Biochemist: The target is peptide deformylase from the Terrabacteria group: MIKEIVTDQFLLSRTAAKATNDDGQVASDLYDTLSYYYFEKGTCVGMAANMIGVNKAVIAFVDNEKIQIMYNPIIMKEEGKYATKESCLSHPREEAKDTFRYKKIKVSYLDENFKKKIKTYTGFTAQIIQHEMDHLEGVLI

The starting nanobody, numbered sequentially along its chain, is: QLQLVESGGGLVQAGGSMRLSCAASQNFNIPSMGWHRQAPGKQRELVAAILDESPYYADSVKGRFTISRDNTKNTVYLQMNSLKVEDTAVYYCAALLVGAHHLYWGQGTQVTVSS

Modelled complex:
């Protein structure tokens, strides 16, 4: 189901609870919501579950025109720190904010079938994943 | 801060071609850039977008329009071929930053296709 986007800073500042294999509906709703905002609206490339009002460690992001799901993502290795600018949730009142990201990350996660994966990501995809993982820690950006 | 500067619009005969360019501020790392258009009396609609190197097109322009980007110049291009009168619109460059839930917009450039 396509969900309404949460902008309440209190709700967005909570640390996410670990996802379990019972959280399939959370991933499905996140998939549908990001699919709508990316393919129909063109306004979003990644999303964490707290943005649809669910305090679970689930993210979705666009990679190669497909939406990928990660449960319980953990960065195992980081390389190539750089400065960049990202949007914040309180747009349009704020300009893009400075942040630091890594060019290359190795991520452990469970996929949409709740199967363990370890993959290396680079470039814009790596940046998107890191941004959404900050939401799982309640970092407001 | 983020600035988007479009160029390349104008008047063209139906069946003709036109290329639009949009340059973004150099100190921004922009995962997705694209083009929207607004015809008189209509709502603004997505034409094409490119996430990194992966393009996406509205059905009405597939096979006729090509989007591309040059990340070293922070510039996106729209090659418009086989233009139709219904392609007449103001074309707006759009950028999507990581974390955004809305687009950053250019000022627009007029494209007019005459029969």
């Amino acid at each position: 189901m396509i969900k309404e986007i949460v902008t309440d800073q209190f709700l967005l500042s909570r640390t996410a609870a670990k996802a379990t294999n019972d959280d399939g509906q959370v991933a499905s709703d996140l998939y549908d919501t990001l699919s709508y905002y990316y393919f129909e609206k063109g306004t979003c490339v990644g999303m964490a579950a707290n943005m649809i009002g669910v305090n679970k460690a689930v993210i979705a992001f666009v990679d190669n025109e497909k939406i990928q799901i990660m449960y319980n993502p953990i960065i195992m290795k980081e390389e190539g720190k750089y400065a960049t600018k990202e949007s914040c949730l309180s747009h349009p009142r704020e300009e893009a904010k400075d942040t630091f990201r890594y060019k290359k990350i190795k991520v452990s996660y469970l996929d949409e079938n709740f199967k363990k994966k370890i993959k290396t990501y680079t470039g814009f995809t790596a940046q998107i994943i890191q941004h959404e993982m900050d939401h799982l820690e309640g970092v407001l950006i | 801060q983020l600035q988007l500067v479009e160029s390349g619009g104008g008047l063209v005969q139906a069946g003709g071609s036109m290329r639009l360019s949009c340059a973004a501020s150099q100190n921004f790392n922009i995962p997705s850039m694209g083009w929207h258009r607004q015809a008189p009396g209509k709502q603004r609609e997505l034409v094409a977008a490119i996430l990194d190197e992966s393009p996406y097109y509205a059905d009405s322009v597939k096979g006729r329009f090509t989007i591309s980007r040059d990340n070293t110049k922070n510039t996106v291009y729209l090659q418009m071929n086989s233009l139709k009168v219904e392609d007449t619109a103001v074309y707006y460059c759009a950028a999507l930053l990581v974390g955004a839930h809305h687009l950053y917009w250019g000022q627009g450039t007029q494209v007019t296709v005459s029969s």

Structural biologist: Every structure and binding outcome here comes from computational prediction, not measurement.

Biochemist: What does Y104G do to complex formation?

Structural biologist: Complex formation is predicted to be disfavoured. Tyr104, in the binder's CDR3, hydrogen-bonds to target Ser87. Glycine removes the side chain and adds backbone flexibility, either of which may explain why the variant cannot be placed reliably. The starting design remains the parent, the best so far.

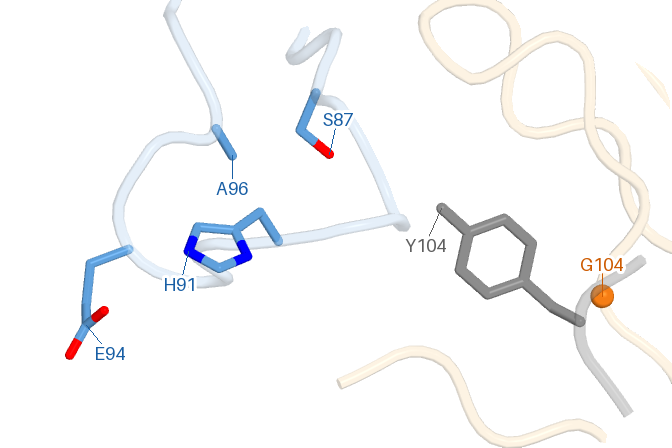
Y104G near target Ser87 and Ala96, with the old side chain gray, the new residue orange and target residues blue. Here and below, any dashes link polar atoms that lie close in one sampled model; the description keeps to bonds found in a majority of the models.

Biochemist: Is G99L a stronger or weaker binder than the parent?

Structural biologist: Far weaker, by prediction. Gly99 in CDR3 grazes target Ser87 and His131, and with leucine no dependable binding arrangement emerges. There may be too little room for a side chain.

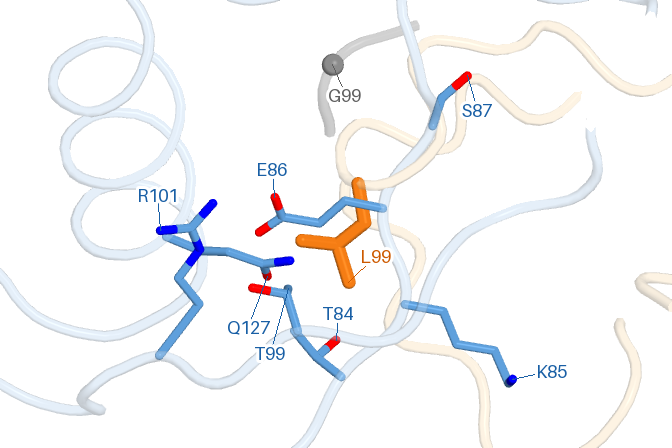
G99L laid onto the parent's pose, near target Glu86, Ser87 and Gln127.

Biochemist: Is N29K predicted to bind more strongly?

Structural biologist: Yes, it appears stronger and becomes the parent. Asn29 in CDR1 rests against target Phe124 and hydrogen-bonds to target Gln127. Lysine keeps only the Phe124 contact, which its long aliphatic stem may suit. Binder Gln1 and Tyr104 also lose their contacts with target Glu95 and Ser87, respectively, so the contacts don't explain the gain.

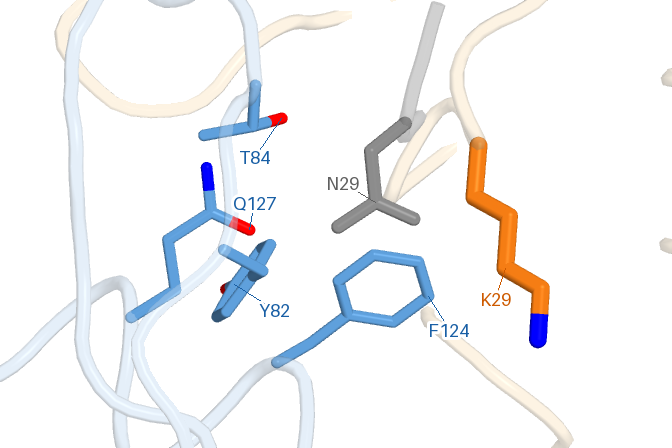
N29K beside target Phe124 and Gln127.

Biochemist: So if I introduce P31R, does binding go down?

Structural biologist: Yes, predicted binding drops sharply. Pro31 in CDR1 lies against target Phe124, whereas the arginine variant has no convincing placement. A long, charged side chain probably suits this nonpolar patch poorly.

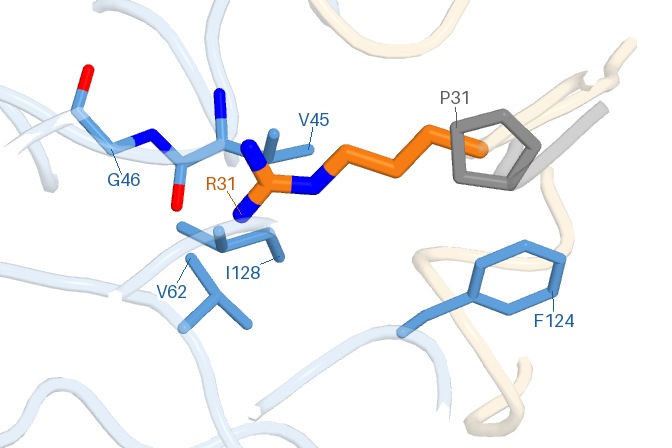
P31R laid onto the parent's pose, near target Val45, Phe124 and Ile128.

Biochemist: How should G99Q affect complex formation?

Structural biologist: It is predicted to be disfavoured. Binder Gly99 brushes target Ser87, Leu89 and His131, and glutamine leaves the binding geometry uncertain. Polar and nonpolar replacements both lose ground, suggesting a need for glycine's size or backbone freedom.

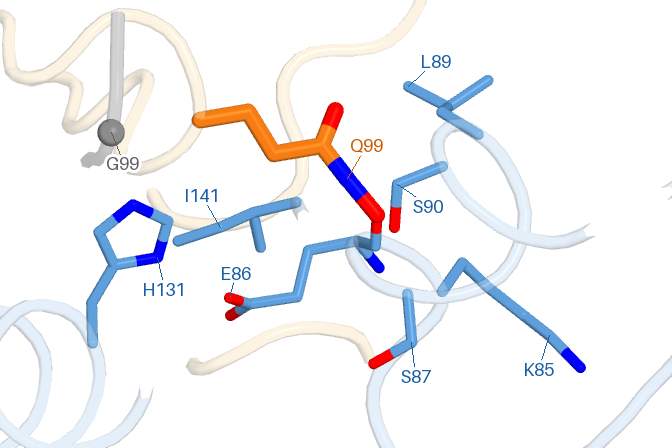
G99Q near target Ser87, Leu89 and His131.

Biochemist: Is L51I stronger or weaker than the parent?

Structural biologist: Much weaker, as modelled. Leu51 in CDR2 nestles against target Tyr38, Val45 and Val62; the isoleucine variant cannot be positioned with confidence. The two are similarly hydrophobic, so where the side chain branches probably matters.

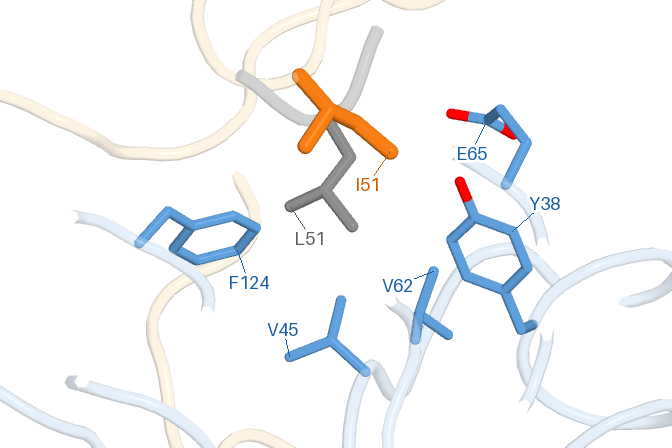
L51I near target Tyr38, Val45 and Val62.

Biochemist: Is L103N expected to bind more strongly?

Structural biologist: Yes, it is predicted to be far stronger and becomes the parent. Leu103 in CDR3 leans on target Thr43, while asparagine instead hydrogen-bonds to the backbone of target Gly42. That polar match plausibly outweighs the lost contact between binder Leu96 and target Val45.

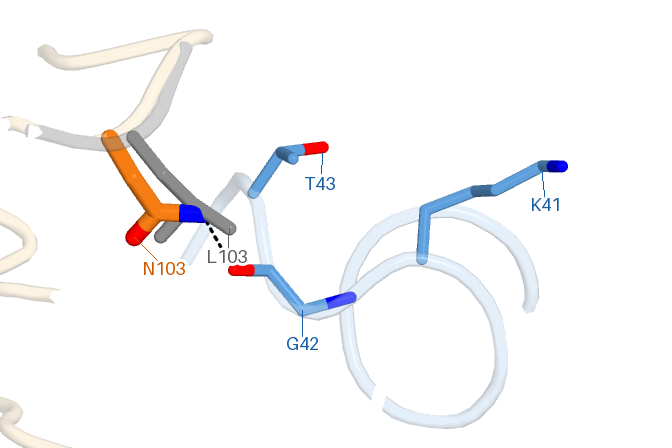
L103N beside target Lys41, Gly42 and Thr43.

Biochemist: If I introduce L51Y, does binding go down?

Structural biologist: Yes, computed binding falls steeply. Binder Leu51's packing against target Tyr38, Val45 and Val62 gives way to glancing contacts with these and nearby residues. Gains elsewhere, including a backbone hydrogen bond between binder His101 and target Thr43, don't compensate. Again, leucine's shape seems to matter.

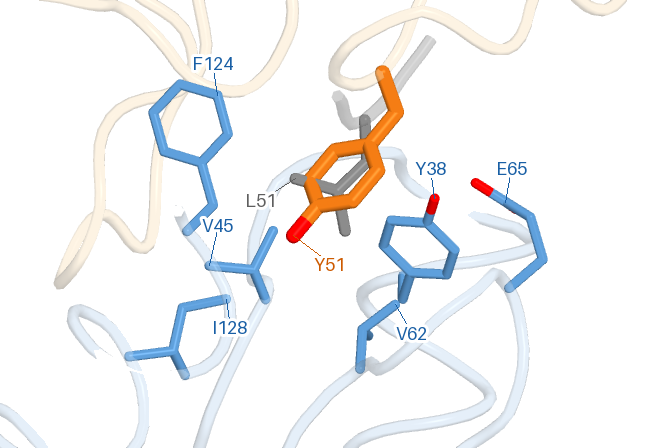
L51Y among target Tyr38, Val45, Val62 and Phe124.

Biochemist: What do you predict for complex formation with Y104T?

Structural biologist: It is predicted to be essentially unaffected, so the parent stays. Binder Tyr104 now hydrogen-bonds to the backbone of target Ala96, while threonine makes no lasting contact. That bond seems dispensable. Glycine's earlier cost may reflect flexibility, though that trial has a different parent.

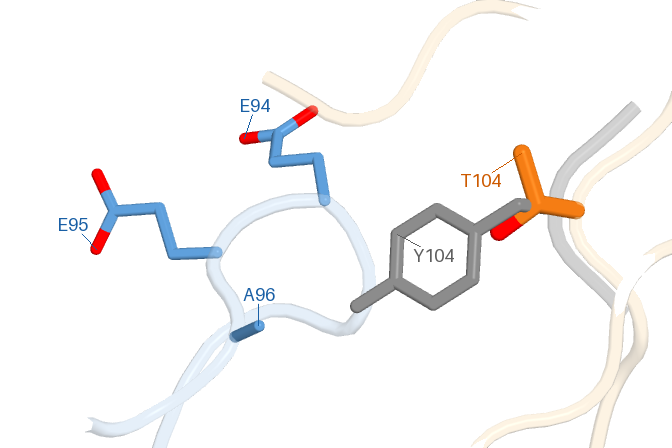
Y104T near target Glu94, Glu95 and Ala96.

Biochemist: Is S32V a stronger or weaker binder than the parent?

Structural biologist: Stronger in the prediction, and it is carried forward. Ser32 in CDR1 has no consistent target contact, whereas valine just reaches target Val45, which binder Leu51 stops packing against. A small hydrophobic group may suit this surface, although so light a touch is only a partial explanation.

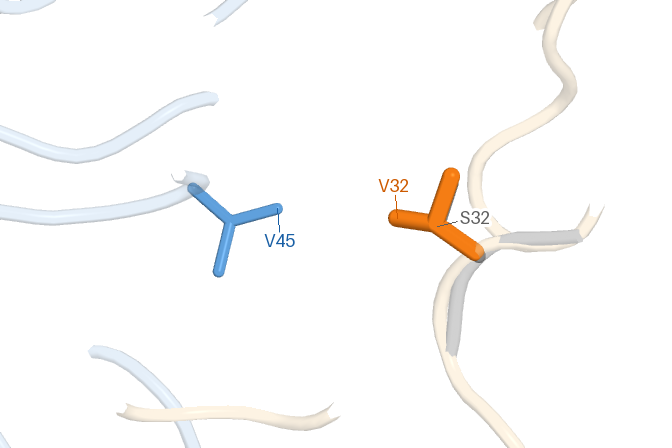
S32V beside target Val45.

Biochemist: Is A100L predicted to bind more strongly?

Structural biologist: No, it appears weaker. Ala100 in CDR3 skims target Thr43, Cys44 and Ser87, while leucine settles against target Ser87 and Pro92. Closer packing doesn't help here, and the contacts leave the loss unexplained.

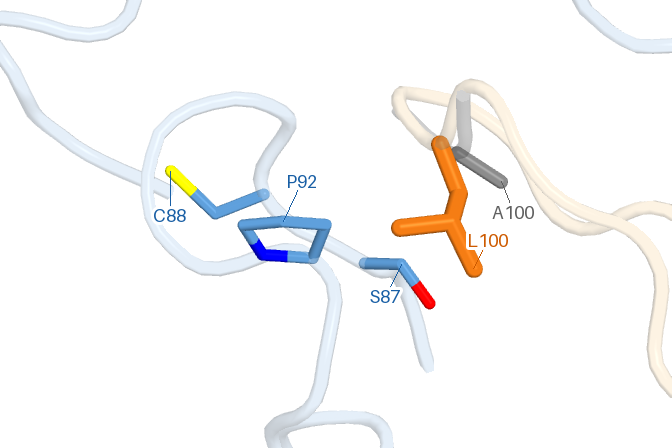
A100L near target Ser87, Cys88 and Pro92.

Biochemist: So with P55R, does binding go down?

Structural biologist: Yes, a large drop is predicted. Pro55 in CDR2 lightly touches target Glu65. Arginine finds no steady partner despite that nearby negative charge, and binder Tyr56 loses its hydrogen bond to the backbone of target Phe39. Proline's rigidity may hold its neighbour in position.

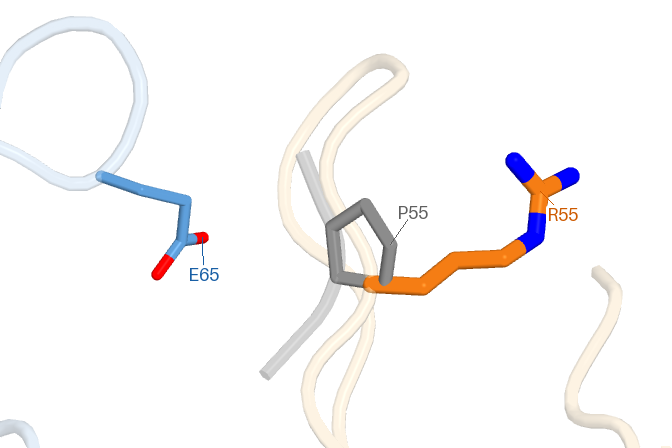
P55R near target Glu65.

Biochemist: What does P31I do to complex formation?

Structural biologist: It is predicted to be strongly disfavoured. Isoleucine keeps proline's contact with target Phe124 and adds target Ile128, but other contacts shift. Binder Lys29 leaves Phe124, binder Ser54 switches its hydrogen bond from target Asn64 to Glu65, and binder Tyr56 switches from the target backbone at Phe39 to Tyr38. Together with the arginine trial, this suggests that proline's compact, rigid ring helps seat the binder.

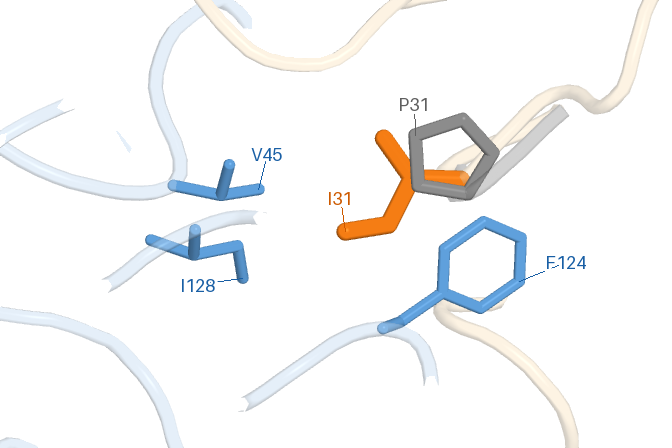
P31I near target Val45, Phe124 and Ile128.

Biochemist: Is S54R stronger or weaker than the parent?

Structural biologist: Weaker, as computed. Ser54 in CDR2 hydrogen-bonds to target Asn64 and rests against target Glu65. Arginine keeps only the Glu65 contact. The missing bond is a likely cost, even though binder Leu51 gains packing against target Tyr38.

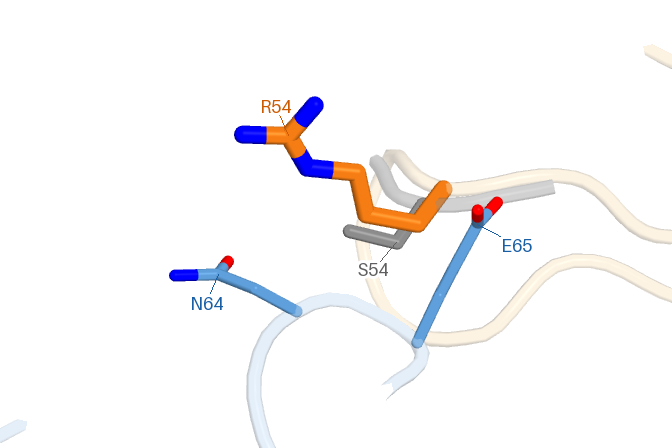
S54R beside target Asn64 and Glu65.

Biochemist: Is G99Y expected to bind more strongly?

Structural biologist: No, it is expected to bind far more weakly. Binder Gly99 lies just within reach of target Ser87, Cys88, Leu89 and His131, and tyrosine yields no trustworthy arrangement. As with leucine and glutamine, crowding or lost backbone freedom could be responsible.

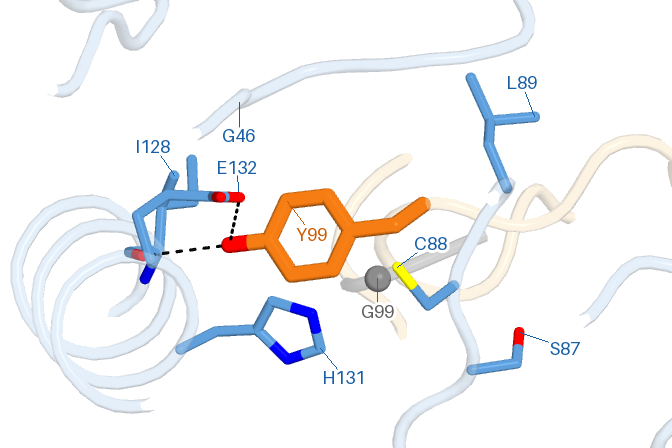
G99Y near target Ser87, Cys88, Leu89 and His131.

Biochemist: Which design comes out best overall?

Structural biologist: N29K+S32V+L103N, which has a confidently modelled interface and is predicted to bind far better than the start: QLQLVESGGGLVQAGGSMRLSCAASQNFKIPVMGWHRQAPGKQRELVAAILDESPYYADSVKGRFTISRDNTKNTVYLQMNSLKVEDTAVYYCAALLVGAHHNYWGQGTQVTVSS

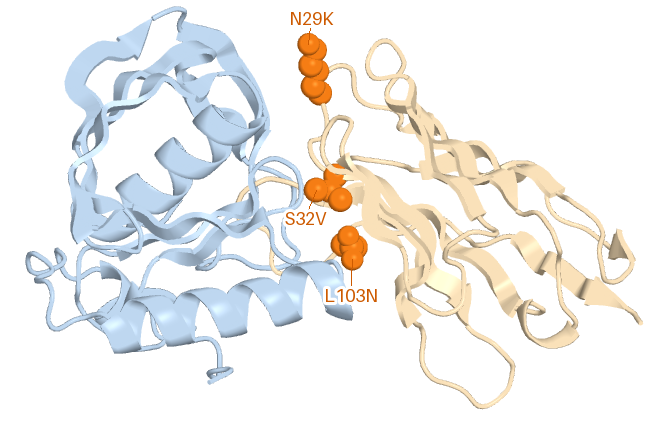
The final complex, with the target pale blue, the binder pale orange and the N29K+S32V+L103N side chains as orange spheres.

Biochemist: What does this target want from a binder?

Structural biologist: The predictions favour close-fitting nonpolar contacts supported by well-placed hydrogen bonds. Binder Lys29, Pro31 and Asp52 gather around target Phe124, while binder Leu51 meets target Val62 and a small hydrophobe at binder position 32 approaches target Val45.

In CDR3, Val98 packs against target Glu86, Gln127, Ile128 and His131 and pairs backbones with target Ser87, though no trial tests it. For polar contacts, the predictions favour binder Asn103 and Ser54, which reach the target's Gly42 backbone and Asn64, respectively. Binder Tyr56 adds a bond to the backbone of target Phe39.

On the binder, they argue against adding a side chain at 99, replacing Pro31 or Pro55, reshaping Leu51, or putting leucine at 100 or arginine at 54. Position 104 tolerates threonine, but glycine is disfavoured. Extra contacts alone do not ensure better predicted binding.